# A nanobody against a Bet v I family protein, side chain by side chain

The surface this nanobody covers is built from helices, neighbouring loops and a little β-strand, and it mixes hydrophobic side chains with charged ones. It belongs to a Bet v I/Major latex protein domain-containing protein from fabids. Every structure and binding effect described here is computed rather than measured.

The target sequence: MAALTFTEEFTSTVEAKRLFTAMILEGDSLLPRLLPQVVKSIETIEGNGGPGTVKKLTFAEGQHVKHRIDALDKDNLTHSYTAIDGVILLDKFESIAYDIKFEATPGGGCKGTFVSKYFPKPDAEIKEEEIKEGKEKAAALYKVVEDYLVANPQACA

The starting nanobody: EVQLVESGGGVVQPGGSLRLSCAASGFTSNDPIMYWYRQAAGIERELIASINSKGYTIYVDSVKGRFTISRDNSENTMYLQMNSLRAEDTGLYYCAALQIKFTGGSRPRRYWGQGTLVTVSS

Here is the predicted structure of the unmutated complex.
Amino acid sequence: MAALTFTEEFTSTVEAKRLFTAMILEGDSLLPRLLPQVVKSIETIEGNGGPGTVKKLTFAEGQHVKHRIDALDKDNLTHSYTAIDGVILLDKFESIAYDIKFEATPGGGCKGTFVSKYFPKPDAEIKEEEIKEGKEKAAALYKVVEDYLVANPQACA
Amino acid sequence: EVQLVESGGGVVQPGGSLRLSCAASGFTSNDPIMYWYRQAAGIERELIASINSKGYTIYVDSVKGRFTISRDNSENTMYLQMNSLRAEDTGLYYCAALQIKFTGGSRPRRYWGQGTLVTVSS
Repeated sequence: MAALTFTEEFTSTVEAKRLFTAMILEGDSLLPRLLPQVVKSIETIEGNGGPGTVKKLTFAEGQHVKHRIDALDKDNLTHSYTAIDGVILLDKFESIAYDIKFEATPGGGCKGTFVSKYFPKPDAEIKEEEIKEGKEKAAALYKVVEDYLVANPQACA
Repeated sequence: EVQLVESGGGVVQPGGSLRLSCAASGFTSNDPIMYWYRQAAGIERELIASINSKGYTIYVDSVKGRFTISRDNSENTMYLQMNSLRAEDTGLYYCAALQIKFTGGSRPRRYWGQGTLVTVSS
């Protein structure tokens, strides 16, 4: 079955390297601290941070997601990872692959691009609203991190 | 139905103090992240402080050391103690709350109060 591909874009006044650092490089410690009512923990269960590393994200309600790191490029501010297990798959997807890029903008801010590819299970019945809800939840988490960085100019510098 | 009600605004001289309150009701199952925003005339609303469900606080630099955010979970009330007030602190102060559940069929929601006016003038 063909993959469903989505592209989301955002802009921010926060410098691209700071956003990348907060969300990608330091997200494991930062997200549970900022959002304990949503994210309980993010643990590396296999690997050492490079490609092939598997992380387990445990939500406050006890359910989990496992992400495999596919690529990480600190110089170009790109990151790829795949959700390989857990509640985000809705028992309807084999996997979801993500490609993320942050770019500096004129005036010191940032443009971010998030590409997601959903690989359905055979005969899966996909409700578009379920995908939209997940994207809205991710955007809300992003906004919390952005607010933190605005409030703390030296964070992730 | 979620409601946020601010109180405690008023007129105060520079160097003075005020304590704002935000009473929250209608949240059913979890403690949201709570925020104070302020809006000066002609300027967009700006975040000034937040406190999460575990008591972790964030402040913008312009208020650090002068403002203290706190919450009383038993009363579902958040407070902002504002000391050493300056003319530039004048504005409409909004309480806000963010509710996210990652499981279930709910969408994230941000709720706003109506605002309480703080005027710092000599």

Numbering runs sequentially along each chain, with no antibody scheme. Each variant is compared with its parent, the best design so far. Substitutions are always in the binder, whose variable loops are called CDRs.

## The CDR3 and CDR2 loops

Is the Thr103 to Val variant expected to keep, gain or lose binding? It is predicted to gain. Threonine hydrogen-bonds to target Glu61 through both side chain and backbone, and touches Gln63. Valine gives up those bonds but rests against both residues and target Phe59, so a methyl probably suits this spot better than a hydroxyl. Binder Ile100 and Lys101 also pick up target Leu141 and Glu61, respectively. Val103 is carried forward.

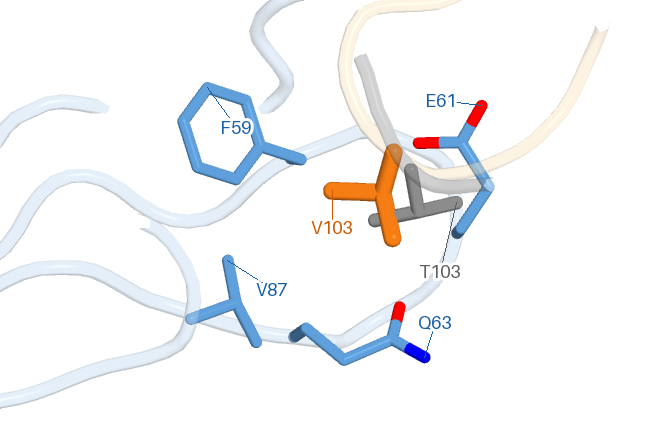
Thr103 to Val, with the old side chain gray, the new one orange, and target Phe59, Glu61, Gln63 and Val87 blue. Throughout, dashed lines are the polar contacts of just the one model drawn; only those that persist from model to model count as bonds in the text.

If the binder carried Tyr56 to Phe and Gly105 to Ser, would binding get stronger? Yes, according to the prediction. Position 56 keeps target Arg33 but slips from Leu34, while Ser105 hydrogen-bonds to target Glu133, which glycine only grazes. Binder Asp61 loses target Pro153. The new bond may help, but the substitutions arrive together and neither can claim the credit. Both join the parent.

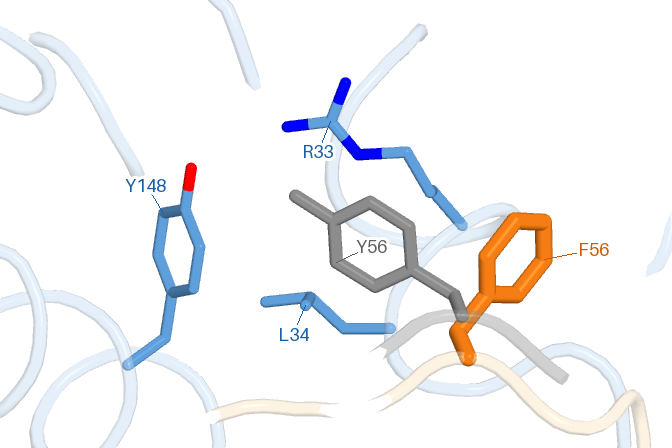
Tyr56 to Phe beside target Arg33, Leu34 and Tyr148.

Would Ser106 to Asp tighten or loosen the grip? Loosen it, the model says. Either side chain only brushes target Glu133 and Lys137, but binder Ser105 loses its bond to Glu133, and binder Ile33 leaves target Leu35. Repulsion between aspartate and glutamate is a plausible cause. Ser106 stays.

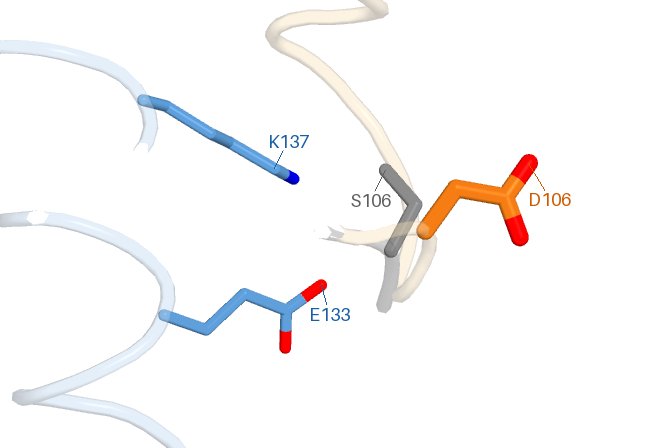
Ser106 to Asp near target Glu133 and Lys137.

Does returning Val103 to Thr keep, gain or lose binding? A loss is predicted. Threonine still meets target Glu61 and Gln63 but misses Phe59, and binder Ile100 loses target Lys137 and Leu141. This again suggests that nonpolar contact matters here, and valine remains.

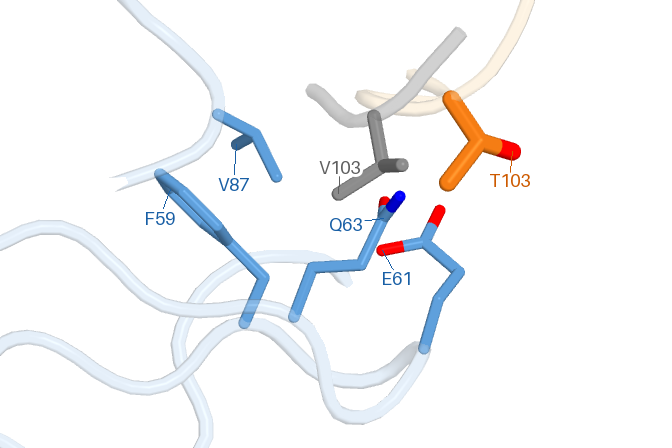
Val103 to Thr among target Phe59, Glu61, Gln63 and Val87.

With Asn52 to Phe, would binding get stronger? No, it is predicted to be far weaker. Asparagine hydrogen-bonds to the backbone of target Arg33 and Leu34 and lies against Pro36. The variant cannot be placed reliably on the target, so its contacts are unknown. A phenyl ring cannot make those bonds and may be too bulky. Asn52 stays.

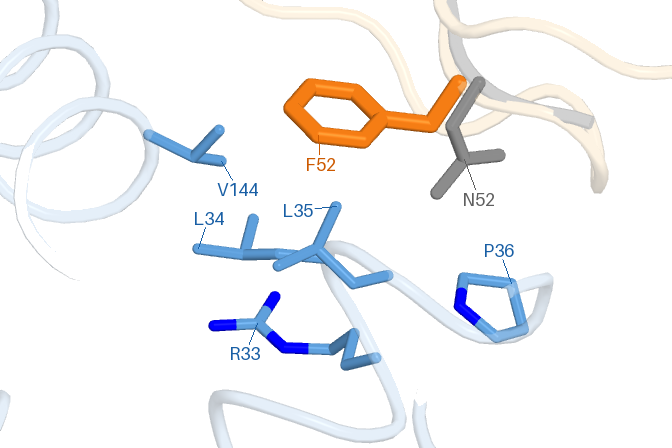
Asn52 to Phe with target Arg33, Leu34, Leu35, Pro36 and Val144.

Would Lys101 to Tyr tighten or loosen the grip? The modelled grip loosens. Lysine only skims target Glu61 and Lys137. Tyrosine gains a backbone hydrogen bond to Lys137, but binder Ile100 loses contact with target Lys137 and Leu141, which may outweigh it. The parent keeps lysine.

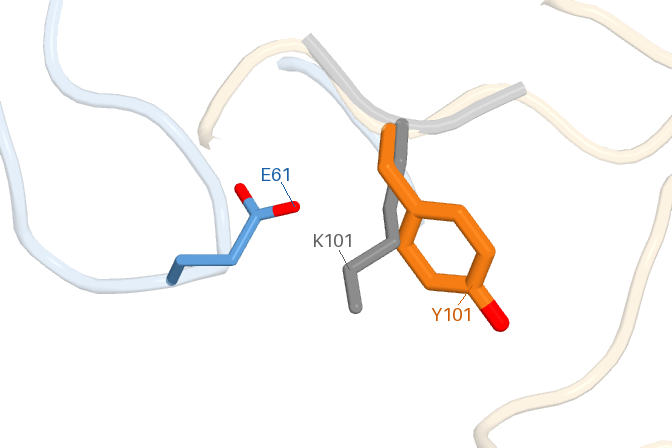
Lys101 to Tyr near target Glu61.

Should we expect Asn52 to Glu with Phe56 to Tyr to keep, gain or lose binding? The prediction is a loss. Glu52 still touches target Pro36 but lacks asparagine's bonds to the target backbone, probably because a carboxylate has no hydrogen to donate. Tyr56 trades firm contact with target Arg33 for glancing ones with Arg33, Leu34 and Tyr148. Either substitution could contribute, and neither is kept.

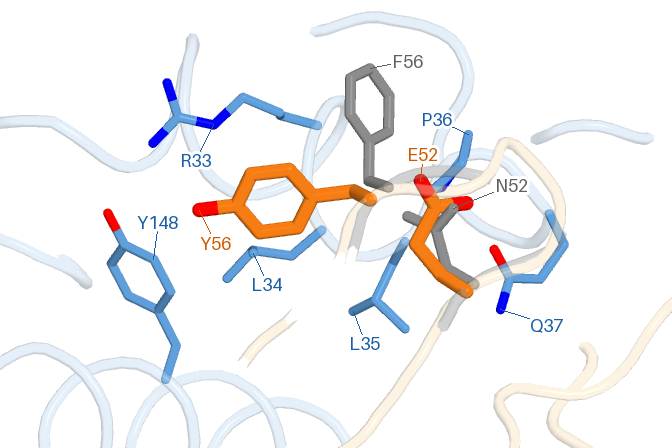
Asn52 to Glu and Phe56 to Tyr, with target Arg33 through Gln37 and Tyr148.

## Around the target's Phe59, Lys137 and Tyr148

If the binder carried Leu98 to Phe and Phe102 to Tyr, would it bind more strongly? No, computed binding weakens. Leu98 hardly reaches target Val144, whereas Phe98 meets both it and Ala140. Tyr102 retains phenylalanine's contacts with target Val38, Phe59, Lys137 and Leu141, plus the backbone bond to Lys137. Binder Ile33 loses target Leu35. A hydroxyl in hydrophobic surroundings may be costly, but the contacts do not settle the cause. Both substitutions are dropped.

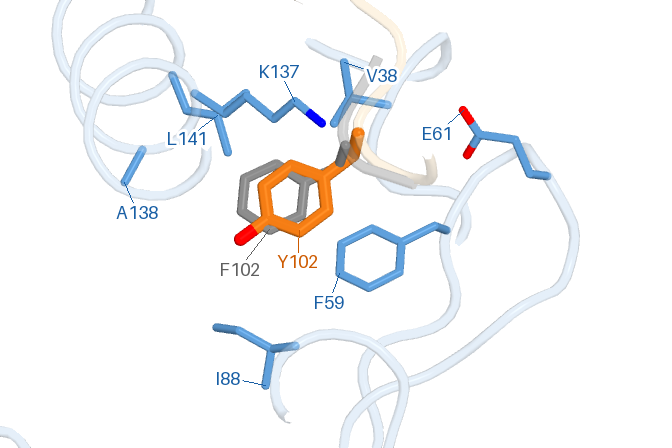
Phe102 to Tyr among target Val38, Phe59, Lys137 and Leu141.

Would Ile58 to Met tighten or loosen the grip? Neither, by prediction. Both hydrophobic side chains lean on target Tyr148, and binder Ile100 parts from target Leu141 at no clear cost. Ile58 stays.

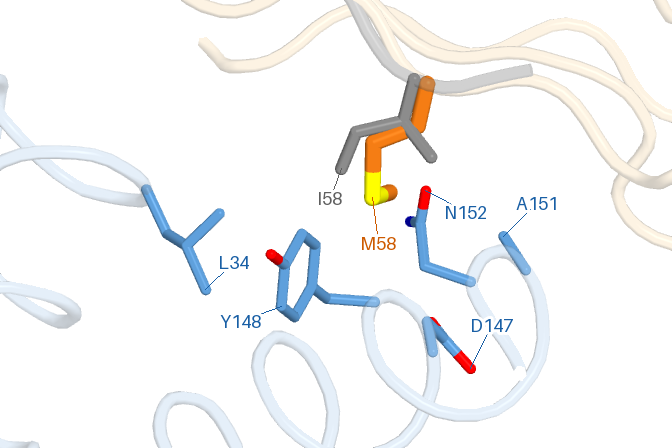
Ile58 to Met beside target Leu34, Asp147, Tyr148 and Ala151.

Is Ser106 to Thr likely to keep, gain or lose binding? It is expected to keep it. Like serine, threonine is uncharged and only grazes target Glu133 and Lys137, so its extra methyl seems to matter little. The parent is unchanged.

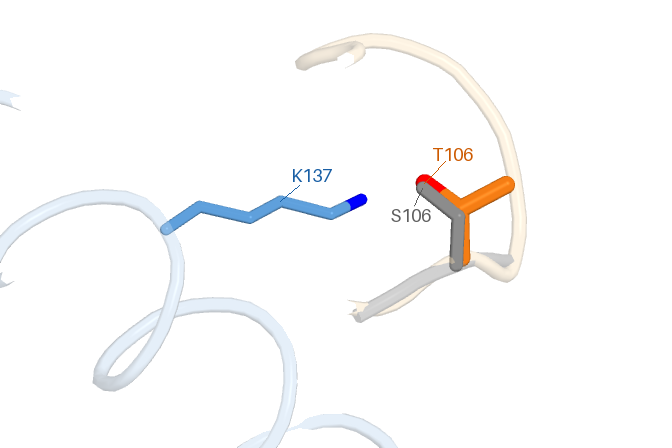
Ser106 to Thr near target Lys137.

Would Phe102 to His make binding stronger? No, it weakens in the model. Histidine holds on to target Phe59 and the backbone bond to Lys137, but no longer nestles against Val38, Lys137 or Leu141. Binder Ile33 also loses target Leu35, and binder Ser105 its bond to target Glu133. The more polar ring probably suits this hydrophobic pocket poorly, and Phe102 remains.

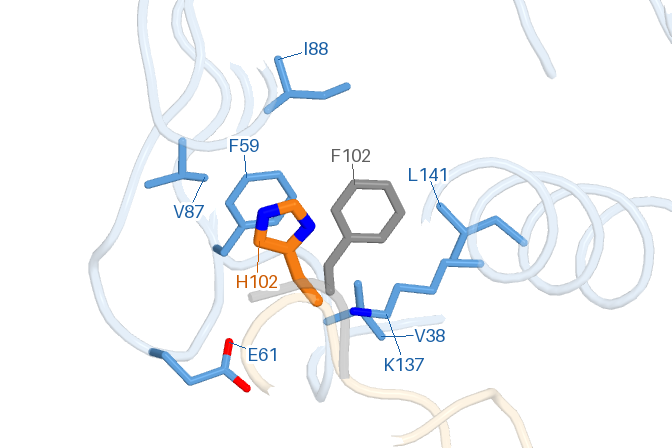
Phe102 to His among target Val38, Phe59, Lys137 and Leu141.

Would Val103 to Asn tighten or loosen the grip? It is predicted to loosen it. Asparagine touches target Glu61 and forms a backbone bond to it, but abandons Phe59 and Gln63. The backbone bond to target Lys137 shifts from binder Phe102 to Lys101, and binder Ile100 loses target Leu141. As with threonine, missing Phe59 may be the cost. Valine stays.

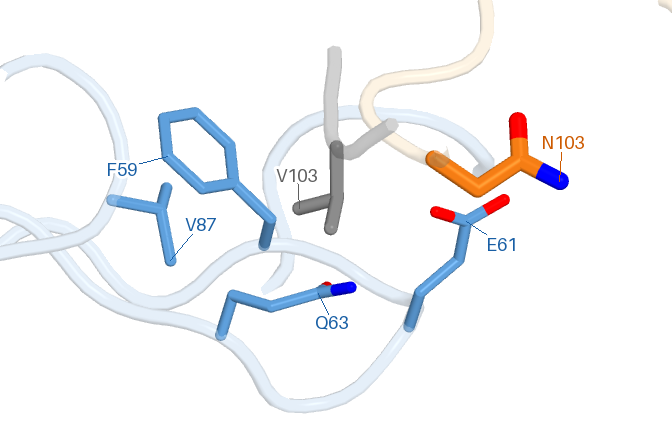
Val103 to Asn with target Phe59, Glu61, Gln63 and Val87.

Does Phe102 to Leu with Ser106 to Thr keep, gain or lose binding? Predicted binding stays about level. Leucine reproduces the ring's contacts and the backbone bond, and position 106 remains at the margin, although binder Ile100 loses target Lys137. The pair is not adopted.

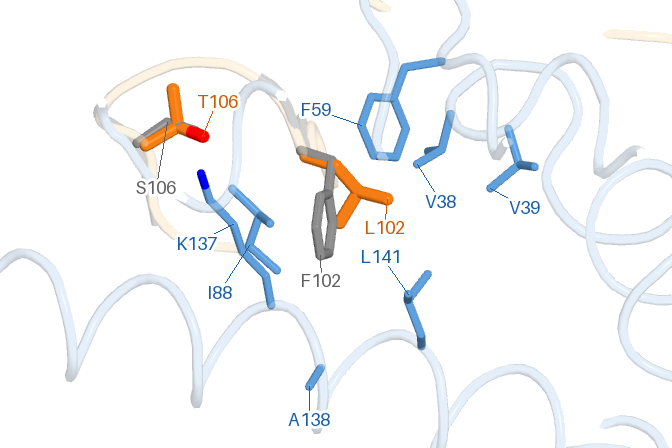
Phe102 to Leu and Ser106 to Thr, with target Val38, Phe59, Lys137 and Leu141.

If the binder carried Phe102 to Leu alone, would binding get stronger? No, it is expected to stay about the same. Leucine again reaches target Val38, Phe59, Lys137 and Leu141 and keeps the backbone bond. The pocket seems to need hydrophobic bulk more than aromaticity. The parent retains phenylalanine.

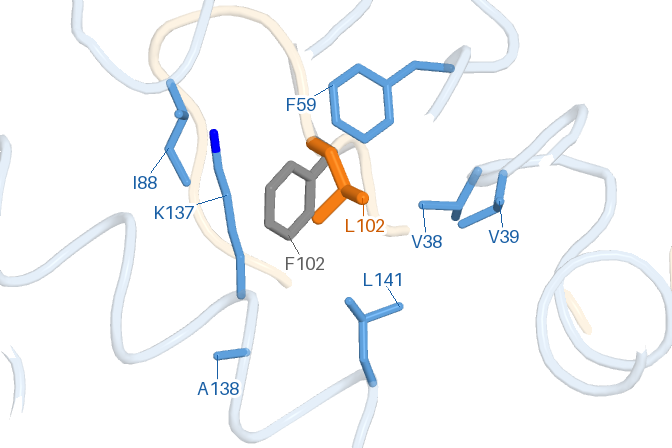
Phe102 to Leu among target Val38, Phe59, Lys137 and Leu141.

## The CDR2 turn and the flanks of CDR3

Would Gly55 to Asp tighten or loosen the grip? Tighten it, in the prediction. Neither residue has a lasting contact with the target, and binder Ile33 loses target Leu35, so the contacts do not explain the gain. Asp55 is carried forward.

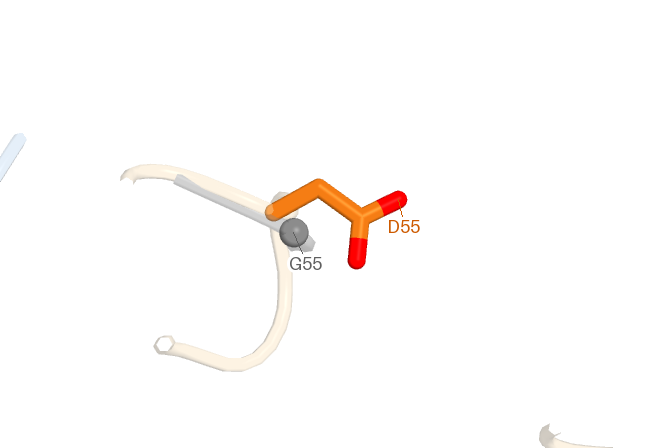
Gly55 to Asp, with no target residue close enough to draw.

Is Ser53 to Pro expected to keep, gain or lose binding? A gain is predicted. Serine only brushes target Pro36 and Gln37, while proline settles against Gln37. Its ring also restricts the backbone and may steady the loop. Pro53 joins the parent.

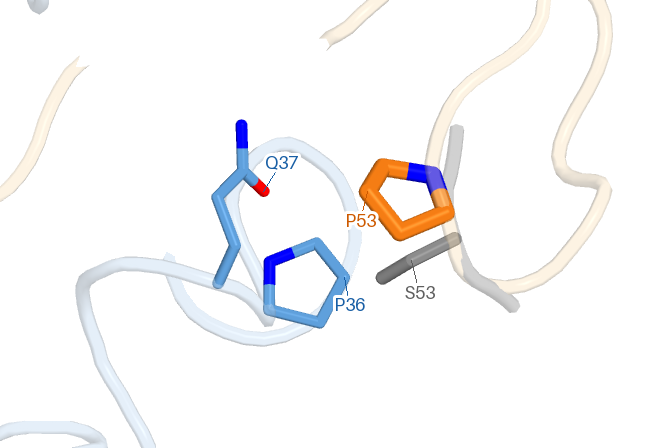
Ser53 to Pro beside target Pro36 and Gln37.

With Ser106 to Gly, would binding get stronger? No, modelled binding is about the same. Glycine's backbone hydrogen-bonds to target Glu133, which serine here only grazes, but binder Ser105 loses its own bond to that residue. The exchange may simply cancel out. Ser106 stays.

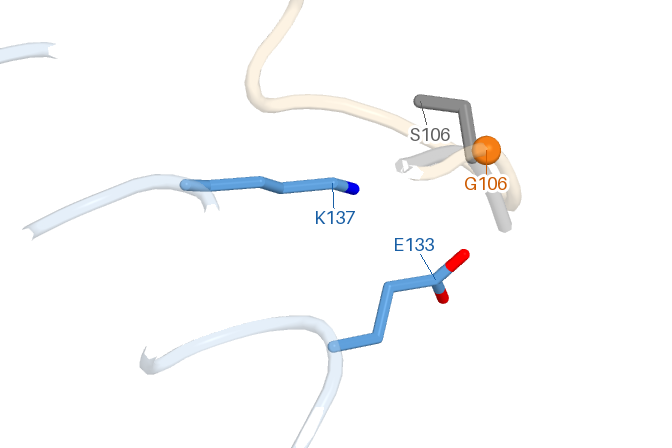
Ser106 to Gly near target Glu133 and Lys137.

Would Ile100 to Arg tighten or loosen the grip? It is predicted to loosen it greatly. Isoleucine sits against target Val38, while the arginine variant yields no trustworthy arrangement of the complex. A long, charged side chain probably fits badly in this hydrophobic spot. Ile100 is retained.

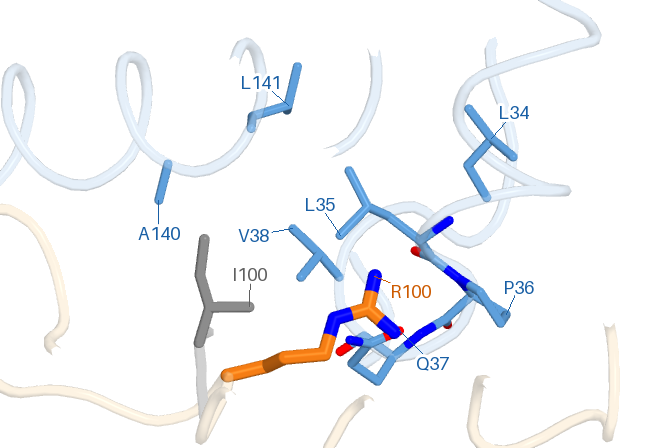
Ile100 to Arg, laid onto the parent's pose, with target Leu35, Val38, Ala140 and Leu141.

## The interface as a whole

The best design combines Ser53 to Pro, Gly55 to Asp, Tyr56 to Phe, Thr103 to Val and Gly105 to Ser. It is predicted to bind far better than the start, and its interface is modelled with confidence.

Its sequence: EVQLVESGGGVVQPGGSLRLSCAASGFTSNDPIMYWYRQAAGIERELIASINPKDFTIYVDSVKGRFTISRDNSENTMYLQMNSLRAEDTGLYYCAALQIKFVGSSRPRRYWGQGTLVTVSS

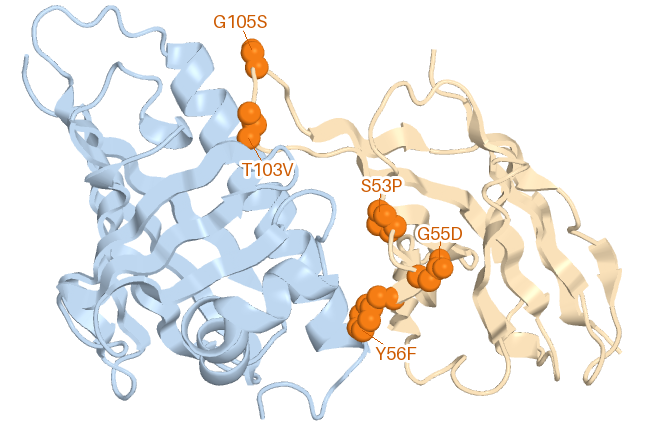
The final complex, with the target pale blue, the binder pale orange and the side chains that differ from the start as orange spheres.

In CDR3, the predictions favor hydrophobic side chains facing target Val38, Phe59 and Leu141: isoleucine at 100, phenylalanine or leucine at 102, and valine at 103. Beside them lies a polar edge, where binder Ser105 bonds to target Glu133 and binder Arg107 pairs with target Glu129 and Glu136, though no variant isolates either contribution. Position 106 accepts small, uncharged residues.

In CDR2, they favor asparagine at 52 to bond with the target backbone, proline at 53 and, for reasons the contacts leave open, aspartate at 55. Binder Phe56 and Ile58 cover target Tyr148 in the final model, and methionine serves about as well at 58.

The choices to avoid, by these predictions, are above all phenylalanine at 52 and arginine at 100, followed by polar residues at 103, histidine at 102, tyrosine at 101 and a negative charge at 106.